Researcher: The starting design is an antibody Fv against a calcineurin-like phosphoesterase domain-containing protein from Chlamydiota, with each chain numbered sequentially.

Target: MDERLIENWNALIAPEDTVFFLGDFGLGTTDFLADLCVRLHGNKTGIRGNHDGTPAKMHKIGFSLVLESAFIKIGRHQVELVHIPSQPAPPHFQLHGHVHEKRPNKLVDRQLNLSVEVWDYKPVSEKTIVALLDRADPL

Starting design: VH: EVQLQESGAELVRPGTSVKMSCKAAGYTFTSYDIGWVKQRPGHGLEWIGDIDPKNGYTNYNEKFKGKATLTADTSSSTAYMQLSSLTSEDSALYYCARSGTPYFLELAYWGQGTLVTVSA VL: DIVMTQSPASLSASVGETVTITCRASENIRNSLTWYQQKQGKSPQLLVYNAGTLVEGVPSRFSGSGSGTQFSLKINSLQPEDFGSYYCQHLFTQHYTFGTGTKLEIK

Predicted complex (target, then binder):
């Protein structure tokens, strides 16, 4: 299982790419996860999930930046990155994890589920996200 | 390293326009947003807007819509701001600044500022 | 627009003291808060982003905290080079408003 994830990841992610994790990186010891993370391409920024442990543990695993949430720019859109989607849904775009296959891979109430389970166990590209956001908020 | 060189001071008359420049060096110009900030004595810092040089998209403070126009020339790695219909309230120091990363908007690298003086 | 109010507007302190500067947002801005330092006659410099993340190279005596509407910048063991003006700024949605500023003078 992990070997397939690594193969899918490195086929899509270049070593110089920036990758945002929206929590729940994986189960295992810090050393095991660190060995896994070294094999994955990209500079990793983590939004801490409810199963990820401390920021210090995540830094040891290989995340260069660890945050509880963040606002970032993707294309022309400013979006919030969180692990757990807000309730009620905010008036701004929100990208989240946590809910796995319980929400579709569609933008609903300005929230987008990026859990890998609904994206064929692959990371979602910036281009794909921008296309969804542009359609929802056209110029 | 990363450098933002702004154009020189401007002494201009009310009702005219001025265009200032921000020449970028030491990084890939199209990978980072350029923001513009106004500083009047006694008024602190005021965000004007930003531009994404890759696609030309701008985001303006509503207060500066119609006052400021942001552009970028990728061939010269230079961002520009034009201020129109100048009044004495436009007399200020104007900074350009680059975001710290392609995705976060905090202003990590700053030019030295362009002083604009509007006087009759 | 989200109004950003800093307090105190000015502050005098001795070298070695610990000082705290606050920034209040008129609306919930999550953790989307940035701190800048501006020394007299110089351009602003970024200190903290996302409320608590210290920029590389900034001394560890600086720390940011807070979320929602209430934020703080703390300077432990104040040094002579720390004097100047401090500004917060939100990067929540649209209209990235700066705070009113705090001038820190060293006794």
């Amino acid at each position: 299982m992990d070997e397939r994830l690594i193969e899918n990841w490195n086929a899509l992610i270049a070593p110089e790419d920036t990758v945002f994790f929206l929590g729940d990186f994986g189960l295992g010891t810090t050393d095991f996860l660190a060995d896994l993370c070294v094999r994955l391409h990209g500079n990793k920024t983590g939004i801490r999930g409810n199963h990820d442990g401390t920021p210090a543990k995540m830094h040891k695993i290989g995340f260069s930046l660890v945050l509880e949430s963040a606002f970032i720019k993707i294309g022309r859109h400013q979006v919030e990155l969180v692990h757990i989607p807000s309730q009620p849904a905010p008036p701004h775009f929100q990208l989240h994890g946590h809910v796995h296959e319980k929400r579709p891979n569609k933008l609903v109430d300005r929230q987008l589920n990026l859990s890998v389970e609904v994206w064929d166990y692959k990371p979602v590209s910036e281009k794909t996200i921008v296309a969804l956001l542009d359609r929802a908020d056209p110029l | 390293e990363v450098q933002l060189q702004e154009s020189g001071a401007e002494l201009v008359r009310p009702g005219t326009s001025v265009k200032m420049s921000c020449k970028a060096a030491g990084y890939t110009f199209t990978s980072y947003d350029i923001g513009w900030v106004k500083q009047r004595p006694g008024h602190g810092l005021e965000w004007i807007g930003d531009i994404d040089p890759k696609n030309g998209y701008t985001n303006y403070n509503e207060k500066f819509k119609g006052k400021a126009t942001l552009t970028a020339d990728t061939s010269s790695s230079t961002a520009y701001m034009q201020l129109s219909s100048l009044t004495s309230e436009d007399s200020a120091l104007y900074y350009c600044a680059r975001s710290g990363t392609p995705y976060f908007l905090e202003l990590a690298y700053w030019g030295q500022g362009t002083l604009v003086t509007v006087s009759a | 627009d989200i109004v950003m109010t800093q307090s105190p507007a000015s502050l005098s302190a001795s070298v070695g003291e610990t000082v705290t500067i606050t920034c209040r947002a008129s609306e919930n801005i999550r953790n989307s808060l940035t701190w800048y330092q501006q020394k007299q006659g110089k351009s602003p410099q970024l200190l903290v982003y996302n409320a608590g993340t210290l920029v590389e190279g900034v001394p560890s005596r600086f720390s940011g905290s807070g979320s929602g509407t209430q934020f703080s910048l703390k300077i432990n063991s104040l040094q002579p080079e720390d004097f100047g003006s401090y500004y917060c700024q939100h990067l929540f949605t649209q209209h990235y408003t700066f705070g009113t500023g705090t001038k820190l003078e060293i006794k």

How does it sit?

Modeller: All structures and outcomes here are computed, not measured. In CDR-H3, VH Tyr103 and Phe104 cover a largely hydrophobic target patch including Phe20, Leu65, Leu67 and Ile72. VH Asp33 and Asp52 form salt bridges with target Lys73, and VH Tyr57 rests against target Arg76 and Leu139. The VL loops meet target Ser69, Phe71, Gln78, Glu80 and His92.

Researcher: Would VL Arg30Gln/Thr53Asp be a step backward?

Modeller: Yes, predicted binding worsens greatly. VL Arg30 lies against target Phe71 and pairs with Glu80, a salt bridge glutamine cannot make. VL Thr53 skims target Leu65 and Leu67, unpromising neighbours for a charged aspartate. Either swap could be responsible, and the design has no reliable binding orientation to inspect.

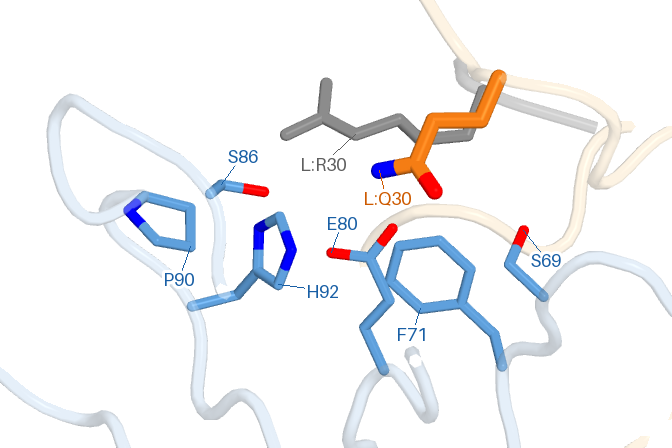
VL Arg30Gln is overlaid on the parent's pose, old side chain gray and new orange, with target residues including Phe71 and Glu80 in blue. Throughout, dashed lines are the polar contacts of just the one model drawn; the text counts only contacts that most of the models share.

Researcher: True or false: VH Tyr103Asp with VL Asn31Ile makes a weaker binder.

Modeller: True, it is predicted to be far weaker. VH Tyr103 contacts target Thr18, Phe20 and Ile72, hydrogen-bonds to Glu126, and pairs backbones with Lys73. VL Asn31 hydrogen-bonds to target Ser69. Aspartate lacks the ring and isoleucine the polar amide, which may be why no dependable complex emerges.

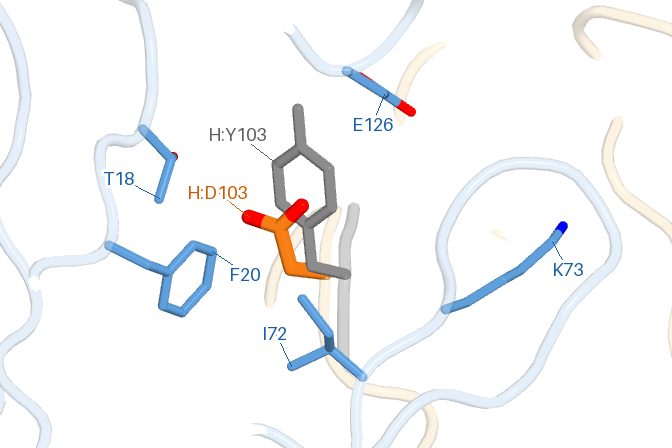
VH Tyr103Asp is shown with target Thr18, Phe20, Ile72, Lys73 and Glu126.

Researcher: Does VH Tyr103Phe/Leu105Ile enhance binding?

Modeller: No, it sharply reduces predicted binding and leaves the placement uncertain. Phenylalanine lacks the hydroxyl for bonding to target Glu126, while isoleucine branches closer to the backbone than VH Leu105, which leans on target Lys73. Both swaps look conservative, but their effects cannot be separated.

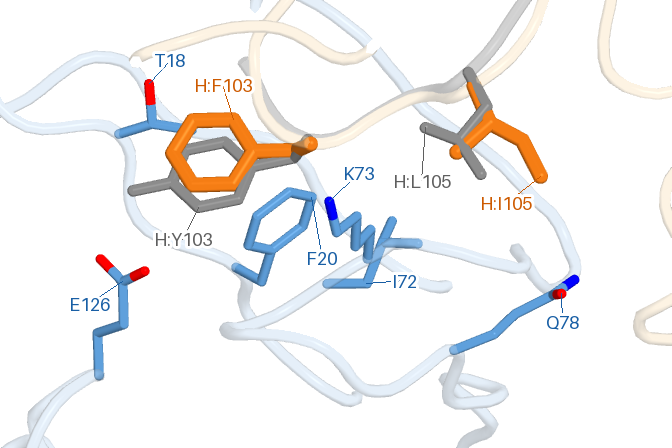
VH Tyr103Phe/Leu105Ile is shown with target residues including Phe20, Lys73 and Glu126.

Researcher: VL His95Gln: good idea or bad idea for binding?

Modeller: Neither, really. Predicted binding holds steady. Neither residue keeps a lasting target contact at this CDR-L3 position, though neighbouring VL Tyr96 loses its packing against target Gln78. The parent sequence stays.

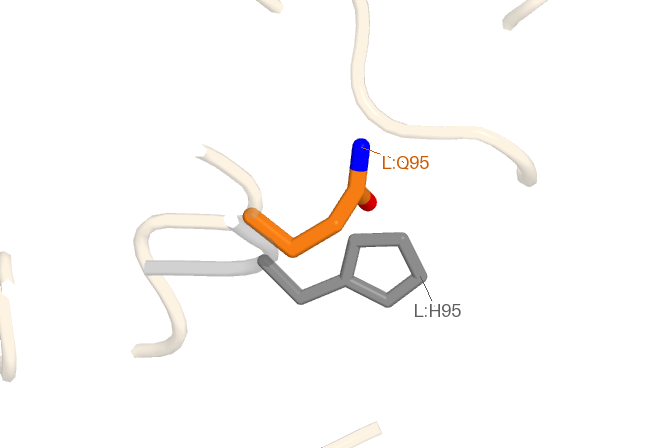
VL His95Gln is shown with no target residue close enough to draw.

Researcher: Would VL Leu91Pro be a step backward?

Modeller: No, the prediction is more like standing still. VL Leu91's backbone hydrogen bond to target Gln78 disappears, and proline only grazes target Phe71. New contacts may compensate: VH Leu105 reaches target Gln78, and VL Arg30 reaches target Val82 and Ser86. The swap is not kept.

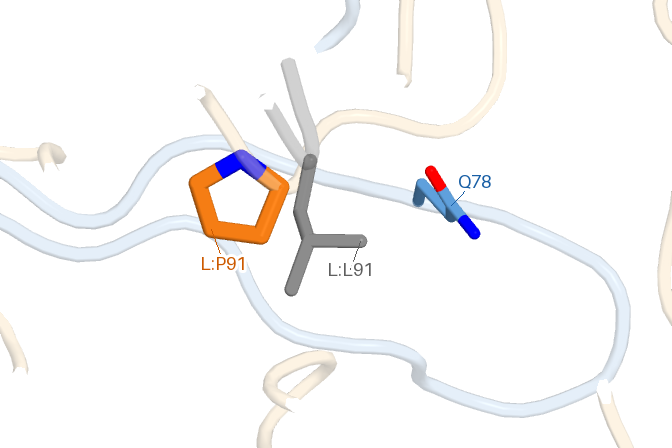
VL Leu91Pro is shown with target Gln78.

Researcher: True or false: VH Tyr103Glu/Leu105Asp weakens the binder.

Modeller: True, modelled binding becomes much weaker, with no trustworthy fit. Acids might seem suited to nearby target Lys73, but these replace the ring against target Phe20 and Ile72 and the leucine against Lys73 itself. VH Glu103 may also repel target Glu126.

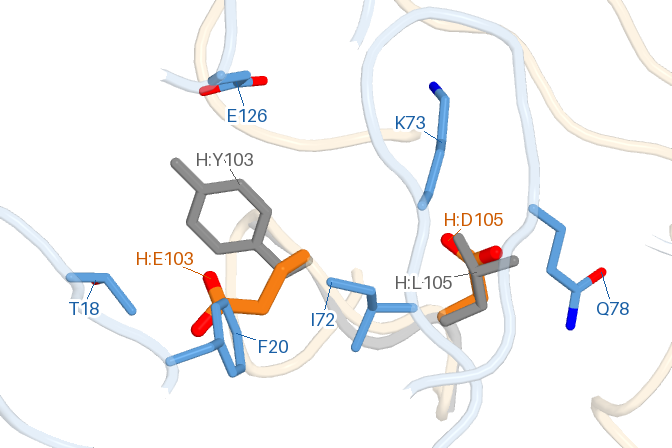
VH Tyr103Glu/Leu105Asp is overlaid on the parent's pose beside target Phe20, Ile72, Lys73 and Glu126.

Researcher: Does VL Leu91Phe enhance binding?

Modeller: Yes, it enhances predicted binding. The backbone bond to target Gln78 survives, VH Leu105 settles against that same residue, and VL Asn50 gains a hydrogen bond to target Ser69's backbone. The ring adds no target packing itself, so it may help by positioning its neighbours. This becomes the parent sequence.

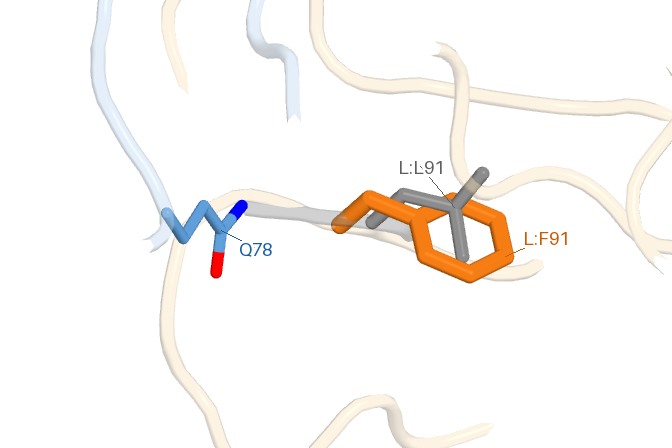
VL Leu91Phe is shown with target Gln78.

Researcher: VH Phe104Ile with VL Tyr49Glu: good idea or bad?

Modeller: Bad idea; predicted binding drops. VH Phe104 spans target Phe20, Leu65, Leu67 and Ile72, whereas isoleucine holds only Phe20, suggesting it is too small. VL framework position 49 still brushes target Leu65, now with a charge. The binder also shifts, gaining a salt bridge from VH Asp50 to target Lys73 but losing packing elsewhere, so the blame is hard to divide.

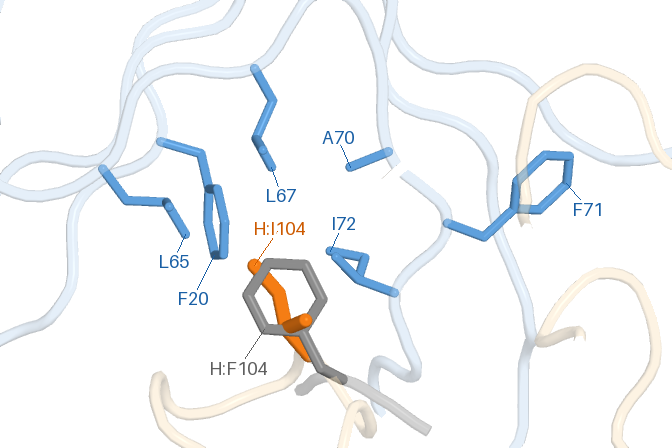
VH Phe104Ile is shown with target residues including Phe20, Leu65, Leu67 and Ile72.

Researcher: Would VL Asn31Arg/Phe92Tyr be a step backward?

Modeller: No, a predicted step forward. VL Arg31 gives up asparagine's hydrogen bonds to target Ser69. VL Tyr92 keeps the ring contacts with target Phe71 and His92 and adds a hydrogen bond to His92, which VL Arg30 now also touches. These gains may outweigh the losses, which include some contacts with target Gln78. Both swaps enter the parent sequence.

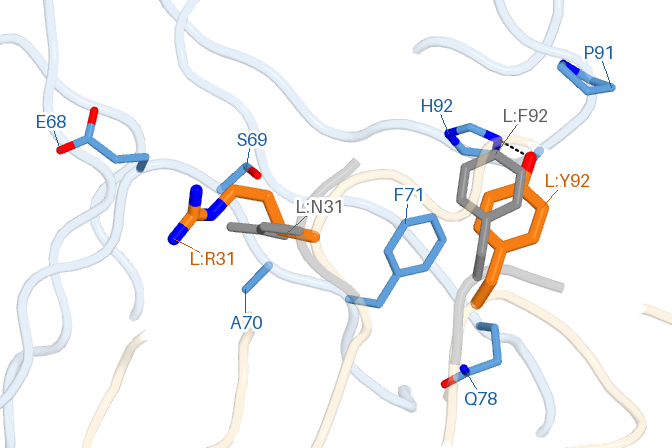
VL Asn31Arg/Phe92Tyr is shown with target residues including Ser69, Phe71 and His92.

Researcher: True or false: VL Tyr49Asp/Tyr96Val makes a weaker binder.

Modeller: True, far weaker in the prediction, without a credible docking arrangement. These tyrosines only skim target Leu65 and Gln78, respectively, so direct contacts do not explain a loss this large. Perhaps the rings support the binding loops.

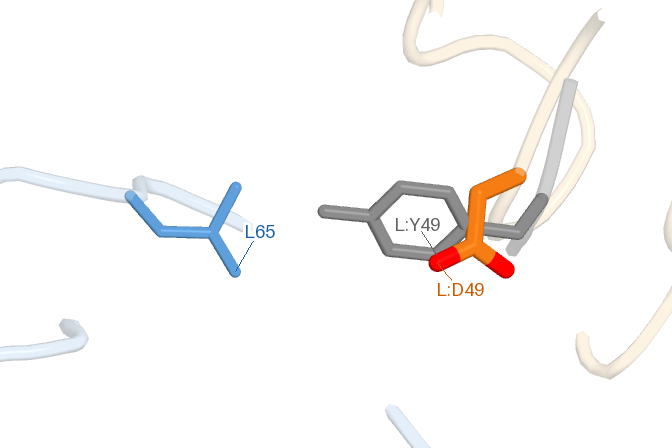
VL Tyr49Asp is overlaid on the parent's pose beside target Leu65.

Researcher: Does VL Arg31Ser/Tyr96Gly enhance binding?

Modeller: No, it reduces computed binding. Serine restores hydrogen bonds to target Ser69, but glycine loses the light touch on target Gln78, and VL Arg30 comes away from target His92. Glycine may also loosen CDR-L3.

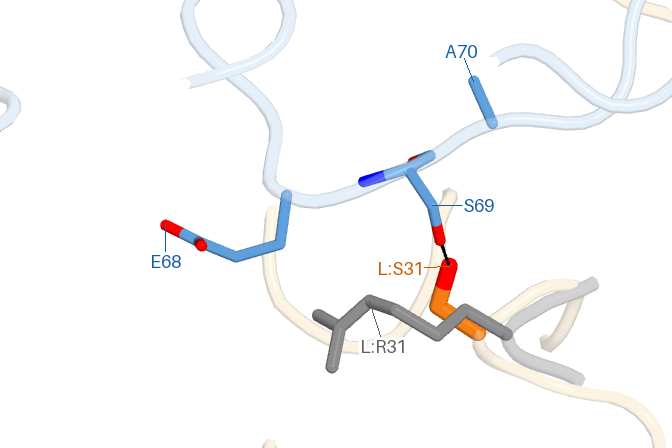
VL Arg31Ser is shown with target Glu68, Ser69 and Ala70.

Researcher: VL Arg31Asn alone: good idea or bad?

Modeller: Bad idea; expected affinity falls. Asparagine regains its bonds to target Ser69, and VL Tyr96 bonds to target Gln78 again, while VL Arg30 loses packing against target Glu80. This reversal isolates a benefit from VL Arg31, despite its scant contact. Attraction to nearby target Glu68 is possible, though no salt bridge appears.

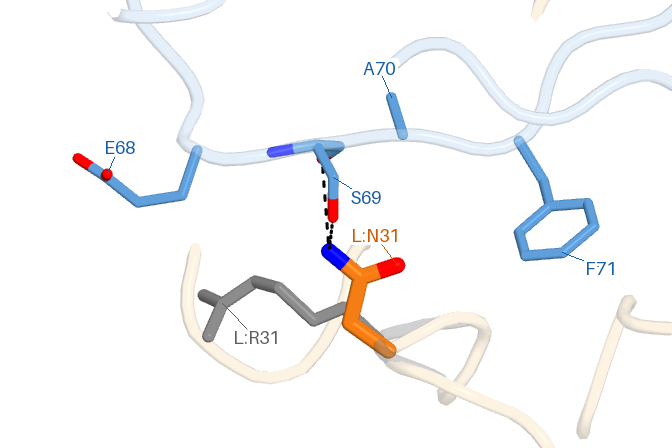
VL Arg31Asn is shown with target Glu68, Ser69, Ala70 and Phe71.

Researcher: Would VH Gly100Leu with VL Gln94Arg be a step backward?

Modeller: No, a step forward in predicted binding. Neither position holds a stable target contact before or after, so the contacts offer no explanation. The swaps might shape CDR-H3 and CDR-L3, where they sit. Both join the parent sequence.

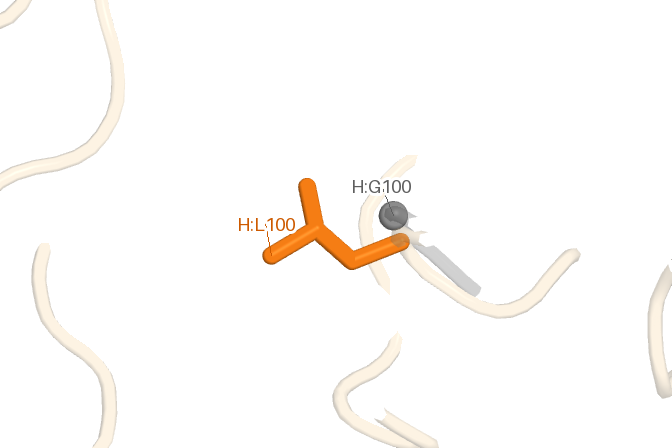
VH Gly100Leu is shown with no target residue near enough to draw.

Researcher: True or false: VL Ile29Phe/Thr93Ile weakens the binder.

Modeller: True, it is modelled as weaker. VL Ile93 turns threonine's glancing contacts into packing against target His92 and a backbone bond to target Gln78, but VL Phe29 loses isoleucine's faint contact with target Phe71. The bulkier ring might disturb CDR-L1, though the contacts alone do not account for the decline.

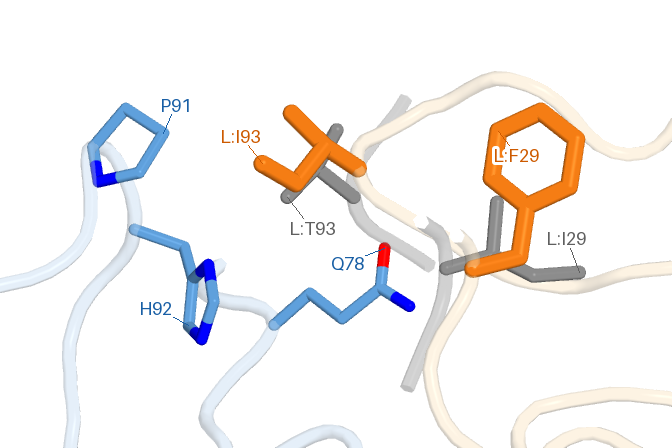
VL Ile29Phe/Thr93Ile is shown with target Gln78, Pro91 and His92.

Researcher: Which design is best overall?

Modeller: The one carrying VH Gly100Leu and VL Asn31Arg/Leu91Phe/Phe92Tyr/Gln94Arg. It is predicted to bind far better than the start, with a confidently modelled interface.

Final design: VH: EVQLQESGAELVRPGTSVKMSCKAAGYTFTSYDIGWVKQRPGHGLEWIGDIDPKNGYTNYNEKFKGKATLTADTSSSTAYMQLSSLTSEDSALYYCARSLTPYFLELAYWGQGTLVTVSA VL: DIVMTQSPASLSASVGETVTITCRASENIRRSLTWYQQKQGKSPQLLVYNAGTLVEGVPSRFSGSGSGTQFSLKINSLQPEDFGSYYCQHFYTRHYTFGTGTKLEIK

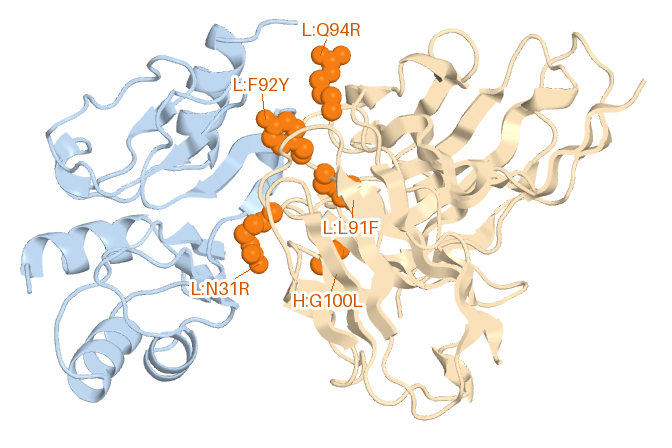
The final complex shows the target in pale blue and the binder in pale orange, with side chains that differ from the start as orange spheres.

Researcher: What does this target want from a binder?

Modeller: The predictions favor tyrosine at VH 103 and phenylalanine at VH 104 over the hydrophobic patch, with VH Asp33, Asp52 and Leu105 around target Lys73. In VL, they favor Arg30 opposite target Glu80, Tyr92 against target Phe71 and His92, Phe91 with its backbone bond to target Gln78, and arginine at 31. Only those last two preferences are isolated by single swaps.

They disfavor designs that put acids on or beside the hydrophobic patch, or that strip the rings from VH 103 and 104 or VL 49 and 96. Extra hydrogen bonds to target Ser69 or Gln78 do not by themselves ensure better predicted binding.